# Mutating a nanobody against a nonstructural protein

The starting design is a 117-residue nanobody (VHH) that sits across a strand of its target, a nonstructural protein, using CDR2, CDR3 and part of its framework.

Target sequence, possibly a single domain of the protein: MIHYQFSIYDSKAGAYLPPFILPREEMAIRTFGDCINATDHQFSLHPEDYTLFRLGTWDDETARFTPEANGPHPVGNGVEFIRHQSPDYDHAAETSQDPKLETFSHEPSVLTSATGSNSTE

Starting nanobody: QVQLQESGGGLVQAGGSLRLSCKASGIILSTYTVTWYRQAPGKERELVALIFSHGKIHTVDSVKGRFTISRDNVQNTVYLEMNNLKPEDTAVYYCNAYRRETGEDYWGQGTQVTVSS

The two are predicted to dock like this:
Amino acid sequence: MIHYQFSIYDSKAGAYLPPFILPREEMAIRTFGDCINATDHQFSLHPEDYTLFRLGTWDDETARFTPEANGPHPVGNGVEFIRHQSPDYDHAAETSQDPKLETFSHEPSVLTSATGSNSTE
Amino acid sequence: QVQLQESGGGLVQAGGSLRLSCKASGIILSTYTVTWYRQAPGKERELVALIFSHGKIHTVDSVKGRFTISRDNVQNTVYLEMNNLKPEDTAVYYCNAYRRETGEDYWGQGTQVTVSS
């Protein structure tokens, strides 16, 4: 089975954060978007500083990594993932695959947390 | 039909400057992520600099401070200004326009940059 490897570039640090592997790009997009929109997450405080890149593929049968043919592929900048208060927030089609957040078992440490547990509205 | 056309390449001495242009027809570049890639002989293609549709810029460390990407929406053109050029900057430079929401992914033909020592 082919998985995808990603990283998030931090423009303030001038470095790519530790890479992570997910079965589908949609999962990386959703999880990154959740971080961008989380209260007090470092990504949510400065979305423009963080860019999601796809680095290549990983085959779980052979343990082989194959880099992107053209180098890191810019999936999107954090600003593109901001969910506004307007109808788009309500209208945002659910992520088509994962209507309910089920977090956890493969979530990379890069995405797991800022400090700041905010659930206040 | 969509076209991206790179121009401004050439031969230059080390320490010199060039400005590359990526002019588009058939699309509005300001709605795409526009990326300059380069490929040196015998090497893999690598990302150099990009500009997002909202204007945020990303430049790789090896050219930071020497290369500047910019966009002119009136001319529908993205530029790569290259200063203090070094022999290791010798490559074919490619322009790419990508829009994630539609999956559109357009490439120019490339322009050669050669930096002599």

Numbering runs sequentially along each chain, without an antibody scheme. In CDR2, L50 rests on target P74, with F52, H54, K56 and H58 covering the surface nearby. In CDR3, Y98 lies against target H73, and R100 forms a salt bridge with target E80. Framework residues Y37, R45 and W107 gather around target N70.

All structures and outcomes here are computed, by predicting each complex and assessing its interface, and none is measured. Each variant is made from the best design so far, the incumbent, and compared with it.

## Variant 1

The mutation is K to V at position 56 in CDR2, where lysine leans on target E48 and forms a salt bridge with target D49. The variant comes out ahead in the prediction and becomes the incumbent. Valine settles against target N77, and binder H54 picks up target E80. Compact packing may be worth more here than a flexible lysine's charge pair.

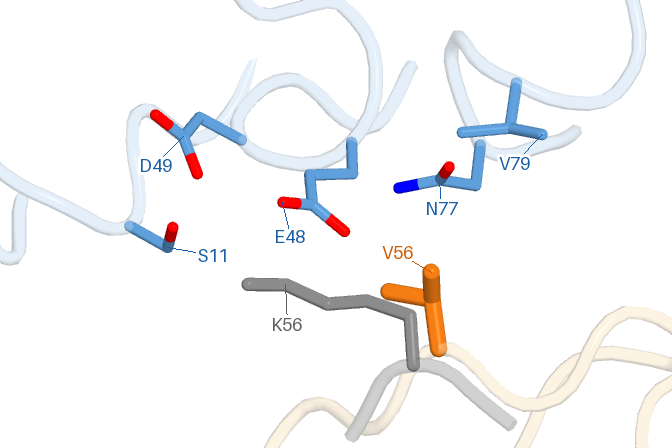
K to V at position 56, with the old side chain gray, the new one orange, and target residues including E48, D49 and N77 blue. Throughout, dashed lines are the polar contacts of just the one model drawn; the text counts only contacts that most of the models share.

## Variant 2

Binder T31 in CDR1 has no lasting contact with the target. With T to R at position 31, the design ranks about level, so the incumbent stays. Arginine finds no steady partner either, which suggests this position lies outside the interface.

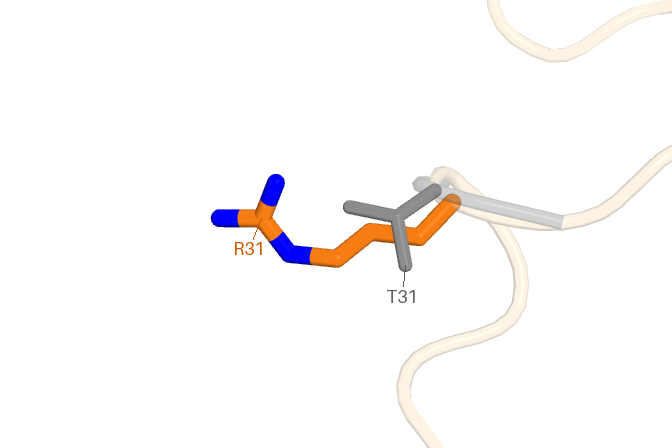
T to R at position 31, with no target residue near enough to draw.

## Variant 3

F to G at position 52 removes a CDR2 ring that lies against target T51, G76 and N77. This ranks higher and is carried forward.

Glycine only grazes target E80, but binder T33 and T35 now reach target P74, and the backbone of binder S53 hydrogen-bonds to E80. Binder H54 lets go of target N77, while binder E101 no longer sits near E80's like charge. Removing the ring probably lets the surrounding residues settle more favorably.

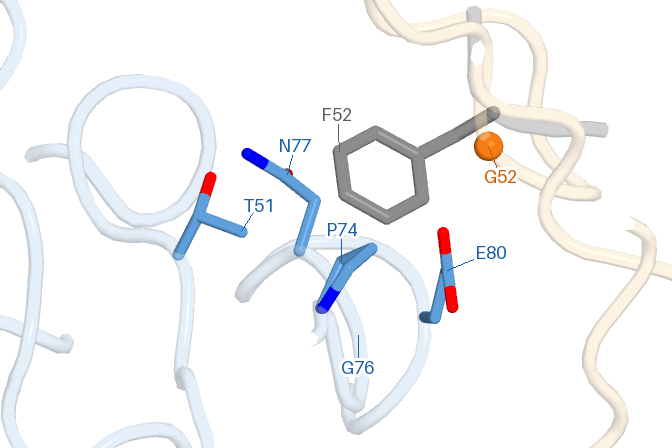
F to G at position 52, among target T51, P74, G76, N77 and E80.

## Variant 4

In CDR2, H to Y at position 54 replaces a histidine resting on target E80. The variant scores below the incumbent and is dropped. Tyrosine touches both V79 and E80 on the target, so the contacts offer no clear reason for the decline.

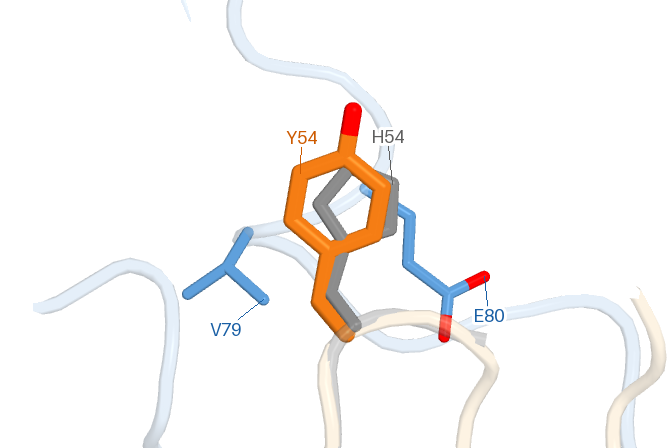
H to Y at position 54, beside target V79 and E80.

## Variant 5

In the incumbent, Y98 of CDR3 hydrogen-bonds to target E25 and R54 and lies against target H73 and V75. The mutation is Y to A at position 98. It comes out far behind in the prediction, and tyrosine stays. The variant cannot be placed reliably on the target, so its contacts are unknown. Losing both ring and hydroxyl plausibly removes an anchor.

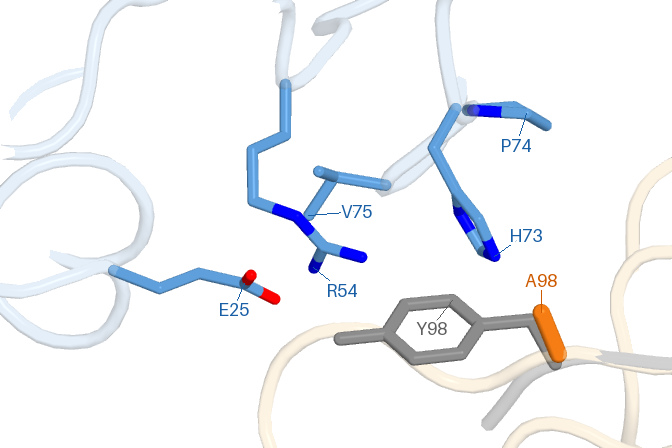
Y to A at position 98, laid onto the earlier design's pose, with target E25, R54, H73, P74 and V75.

## Variant 6

H to L at position 58 changes a CDR2 residue that contacts target Y9. The result is expected to be a stronger binder and takes over as incumbent. Leucine keeps Y9 and adds target F53, although binder T35 slips away from target P74. A nonpolar side chain likely suits this aromatic patch better than the more polar histidine.

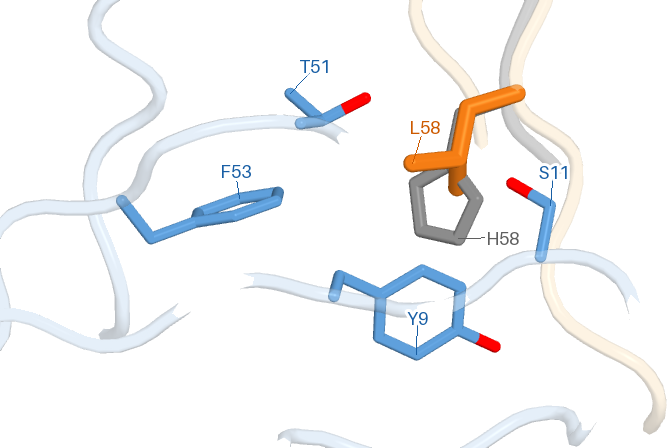
H to L at position 58, facing target Y9, S11, T51 and F53.

## Variant 7

Binder T35 in CDR1 now only brushes target P74. With T to D at position 35, the design ranks far lower and is set aside. Aspartate sits against P74, and binder L50 loses target F53. The likely cost is pulling a carboxylate out of water beside a proline that cannot donate a hydrogen bond to it.

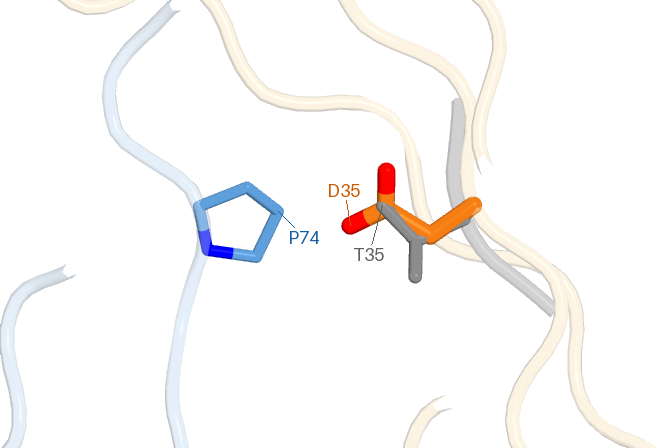
T to D at position 35, next to target P74.

## Variant 8

S to E at position 53 alters the CDR2 residue whose backbone hydrogen-bonds to target E80. A weaker binder is predicted, so serine remains. The backbone bond survives, but the new glutamate lies against E80, bringing negative charges together. Repulsion probably outweighs the added packing.

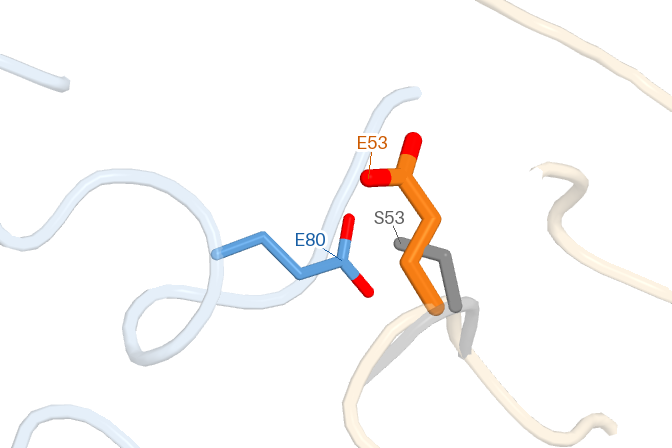
S to E at position 53, alongside target E80.

## Variant 9

Y to W at position 98 swaps out the tyrosine that bonds to target E25 and R54 and covers target H73 and V75. This scores below the incumbent and is not kept.

Tryptophan hydrogen-bonds to H73 and spreads over target H73 to V75, but the E25 and R54 bonds disappear. Elsewhere, binder Y37 and D61 gain contacts while T33, S53 and R100 lose some. The larger ring seems to shift the fit without replacing what tyrosine's hydroxyl provides.

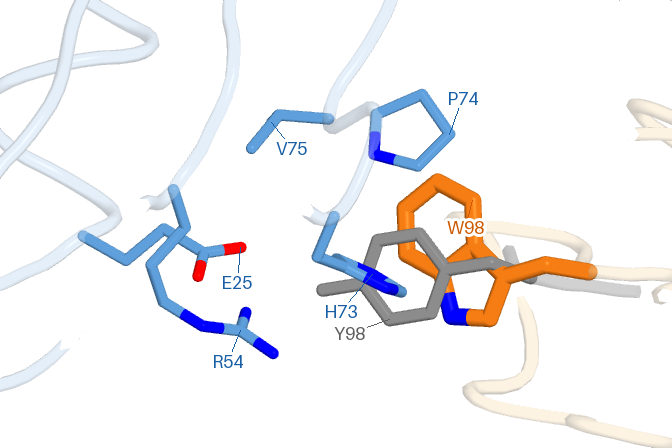
Y to W at position 98, with target E25, R54, H73, P74 and V75.

## Variant 10

Binder L58 lies against target Y9 and F53, and the mutation is L to G at position 58. The variant falls far behind in the prediction, leaving the incumbent in place. Glycine holds no steady contact, and binder D105 loses target H73. New contacts from binder T35 and Y37 apparently cannot make up for uncovering the aromatic patch.

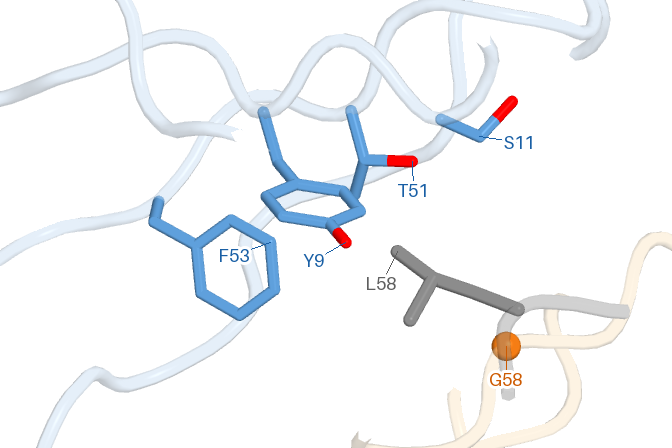
L to G at position 58, near target Y9, S11, T51 and F53.

## Variant 11

V to L at position 56 lengthens a side chain that now touches target N77 and V79. It ranks far lower, and valine is retained. Leucine keeps those partners and reaches target E48, but binder L50 and L58 both lose target F53, and binder S53 loses its bond to target E80. The extra length may lever CDR2 out of place.

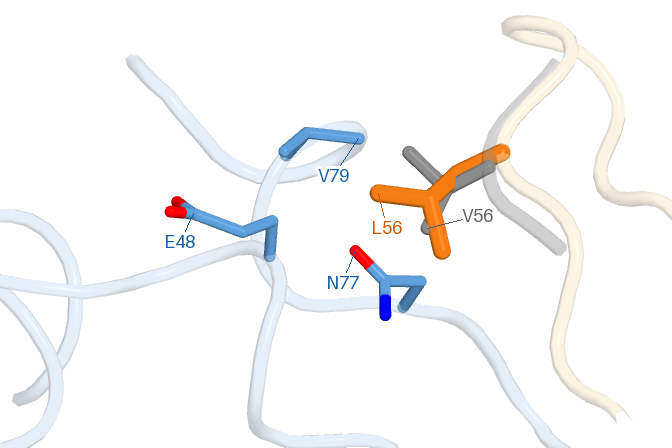
V to L at position 56, beside target E48, N77 and V79.

## Variant 12

L to I at position 58 moves the branch point of the side chain covering target Y9 and F53. The prediction is essentially a tie, so leucine stays. Isoleucine keeps Y9 and trades F53 for target T51, suggesting that either shape supplies enough nonpolar bulk.

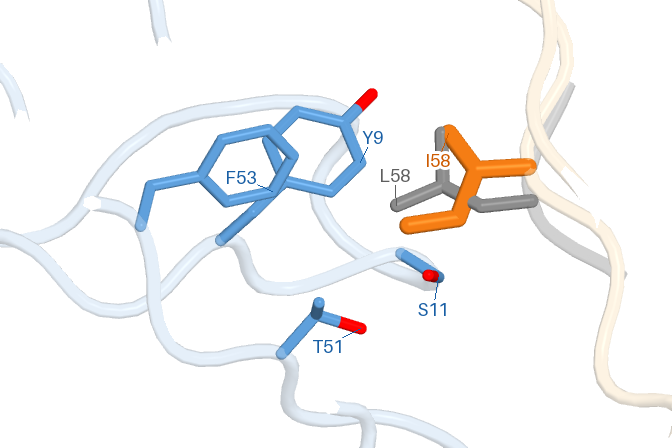
L to I at position 58, with target Y9, S11, T51 and F53.

## Variant 13

In CDR2, L50 spans target F53 and P74. Changing L to I at position 50 leaves the ranking about the same, and the incumbent stands. Isoleucine has the same partners, while binder T35 gains target P74 and binder D105 loses target H73. The isomers appear interchangeable here.

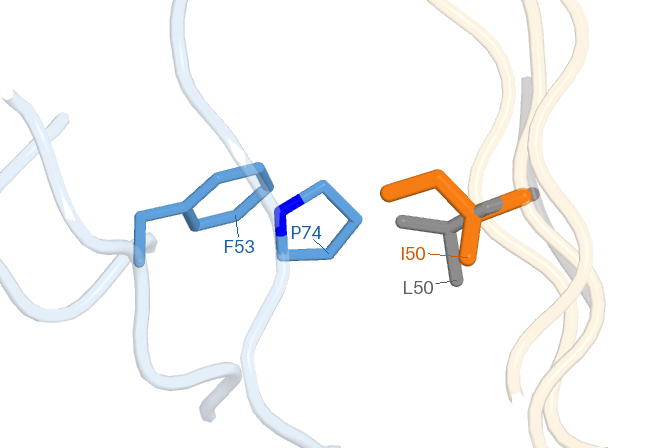
L to I at position 50, against target F53 and P74.

## Variant 14

G to N at position 52 adds a side chain where glycine just skims target E80. The variant scores about even with the incumbent and is not adopted. Asparagine hydrogen-bonds to E80, while binder S53 stops doing so. Among other shifts, binder Y98 loses target E25 and V75, and binder Y37 and D61 gain contacts. These changes may roughly cancel.

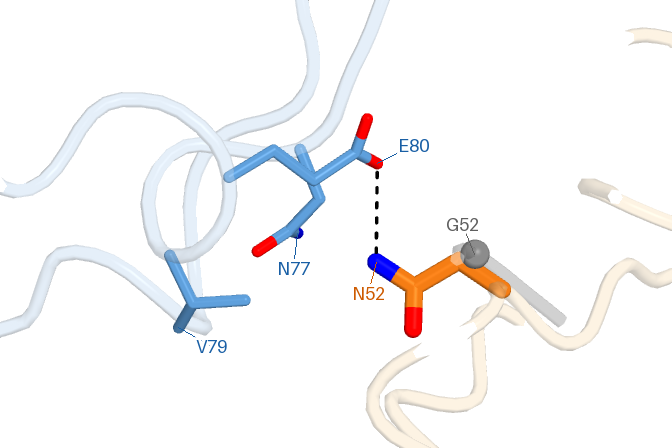
G to N at position 52, near target N77, V79 and E80.

## Variant 15

R100 in CDR3 lies along target I29, V75 and F81, hydrogen-bonds to the V75 backbone and pairs with target E80. The mutation is R to H at position 100. Predicted binding hardly changes, and arginine stays. Histidine still touches V75 and F81 and hydrogen-bonds to E80, so the salt bridge itself appears dispensable.

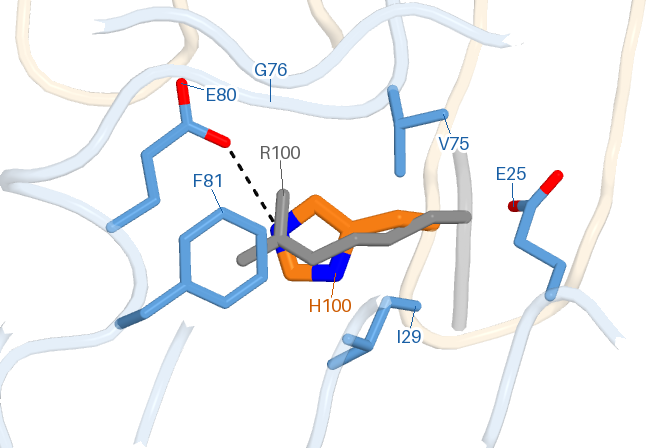
R to H at position 100, among target residues including I29, V75, E80 and F81.

## Variant 16

T to N at position 33 replaces a CDR1 threonine resting on target P74. This scores far below the incumbent and is discarded. Asparagine leaves P74 to hydrogen-bond with target E80. Binder L47 and V56 gain contacts, but binder S53 and Y98 lose their bonds to target E80 and E25, respectively. The new bond may come at the expense of a better arrangement.

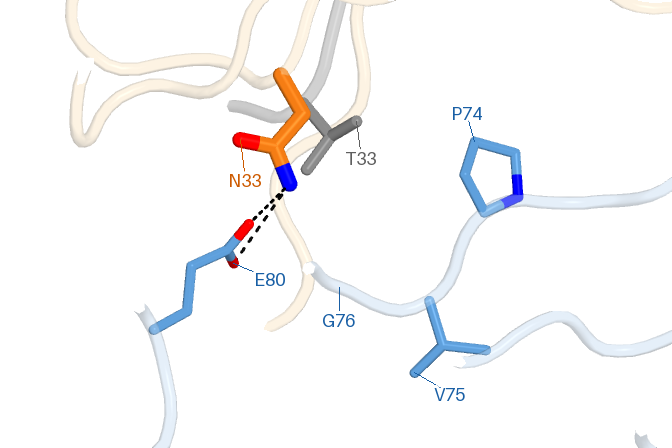
T to N at position 33, beside target P74, V75, G76 and E80.

## Variant 17

L to V at position 50 shortens the residue touching target F53 and P74. Neither design clearly ranks higher, so leucine is kept. Valine reaches only P74, which binder T35 and L47 now also touch. Those neighbors may compensate for the smaller side chain.

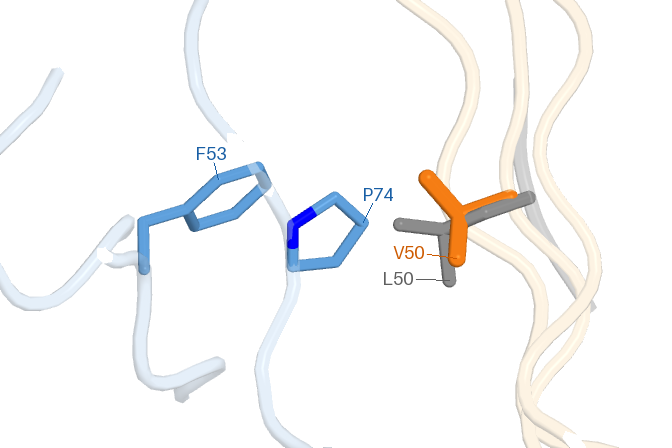
L to V at position 50, with target F53 and P74.

## Variant 18

T to F at position 33 puts an aromatic ring where threonine meets target P74. The variant comes out behind in the prediction, and the incumbent holds. Phenylalanine extends across target P74, G76, N77 and E80, yet binder L58 loses target F53. Its bulk may disturb the fit at the aromatic patch.

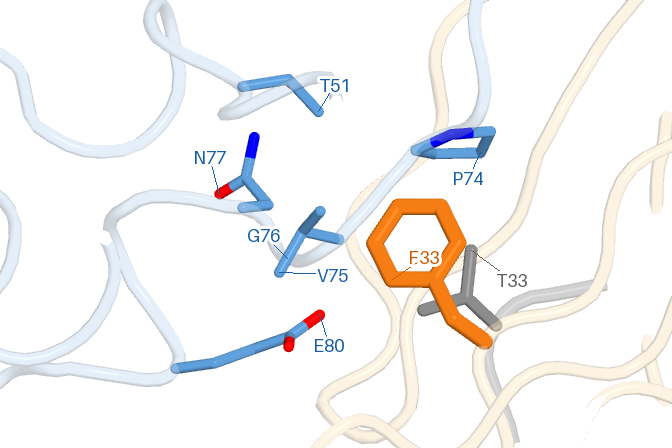
T to F at position 33, among target residues including P74, G76, N77 and E80.

## What the predictions favor

The best design is variant 6, which combines K to V at position 56, F to G at position 52 and H to L at position 58. It ranks far above the start, and its interface is predicted with confidence.

Final sequence: QVQLQESGGGLVQAGGSLRLSCKASGIILSTYTVTWYRQAPGKERELVALIGSHGVILTVDSVKGRFTISRDNVQNTVYLEMNNLKPEDTAVYYCNAYRRETGEDYWGQGTQVTVSS

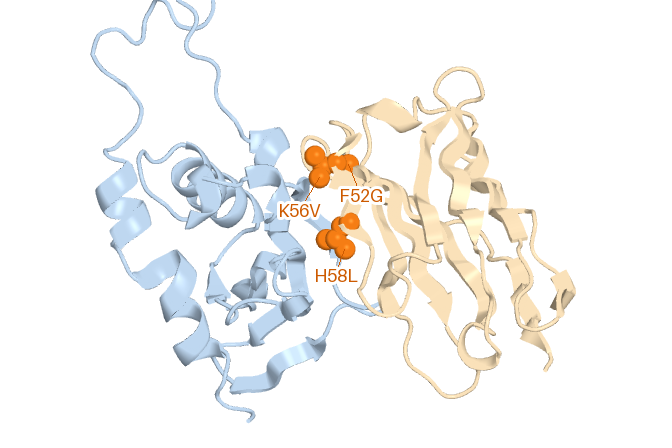
The whole final complex, with the target pale blue, the binder pale orange, and side chains that differ from the start as orange spheres.

Against this target, the predictions favor tyrosine at binder position 98, lying on target H73 and V75 while bonding to target E25 and R54. They also favor leucine or isoleucine at 58 against target Y9, compact valine at 56 against target N77 and V79, and threonine at 33 on target P74.

Other binder positions allow more choice. Position 52 does well with glycine or asparagine, and 50 accepts leucine, isoleucine or valine. At 100, arginine or histidine can cover target V75 and F81 while engaging target E80. The framework contacts around target N70 remain untested by mutation.

The predictions disfavor acidic residues at binder positions 35 and 53, phenylalanine at 33 or 52, asparagine at 33, tyrosine at 54, longer side chains at 56, tryptophan at 98, and stripping the side chain from 58 or 98. Extra contact at one position often comes with losses elsewhere, so the modelled preference is for side chains that fit their own patch and leave their neighbors seated.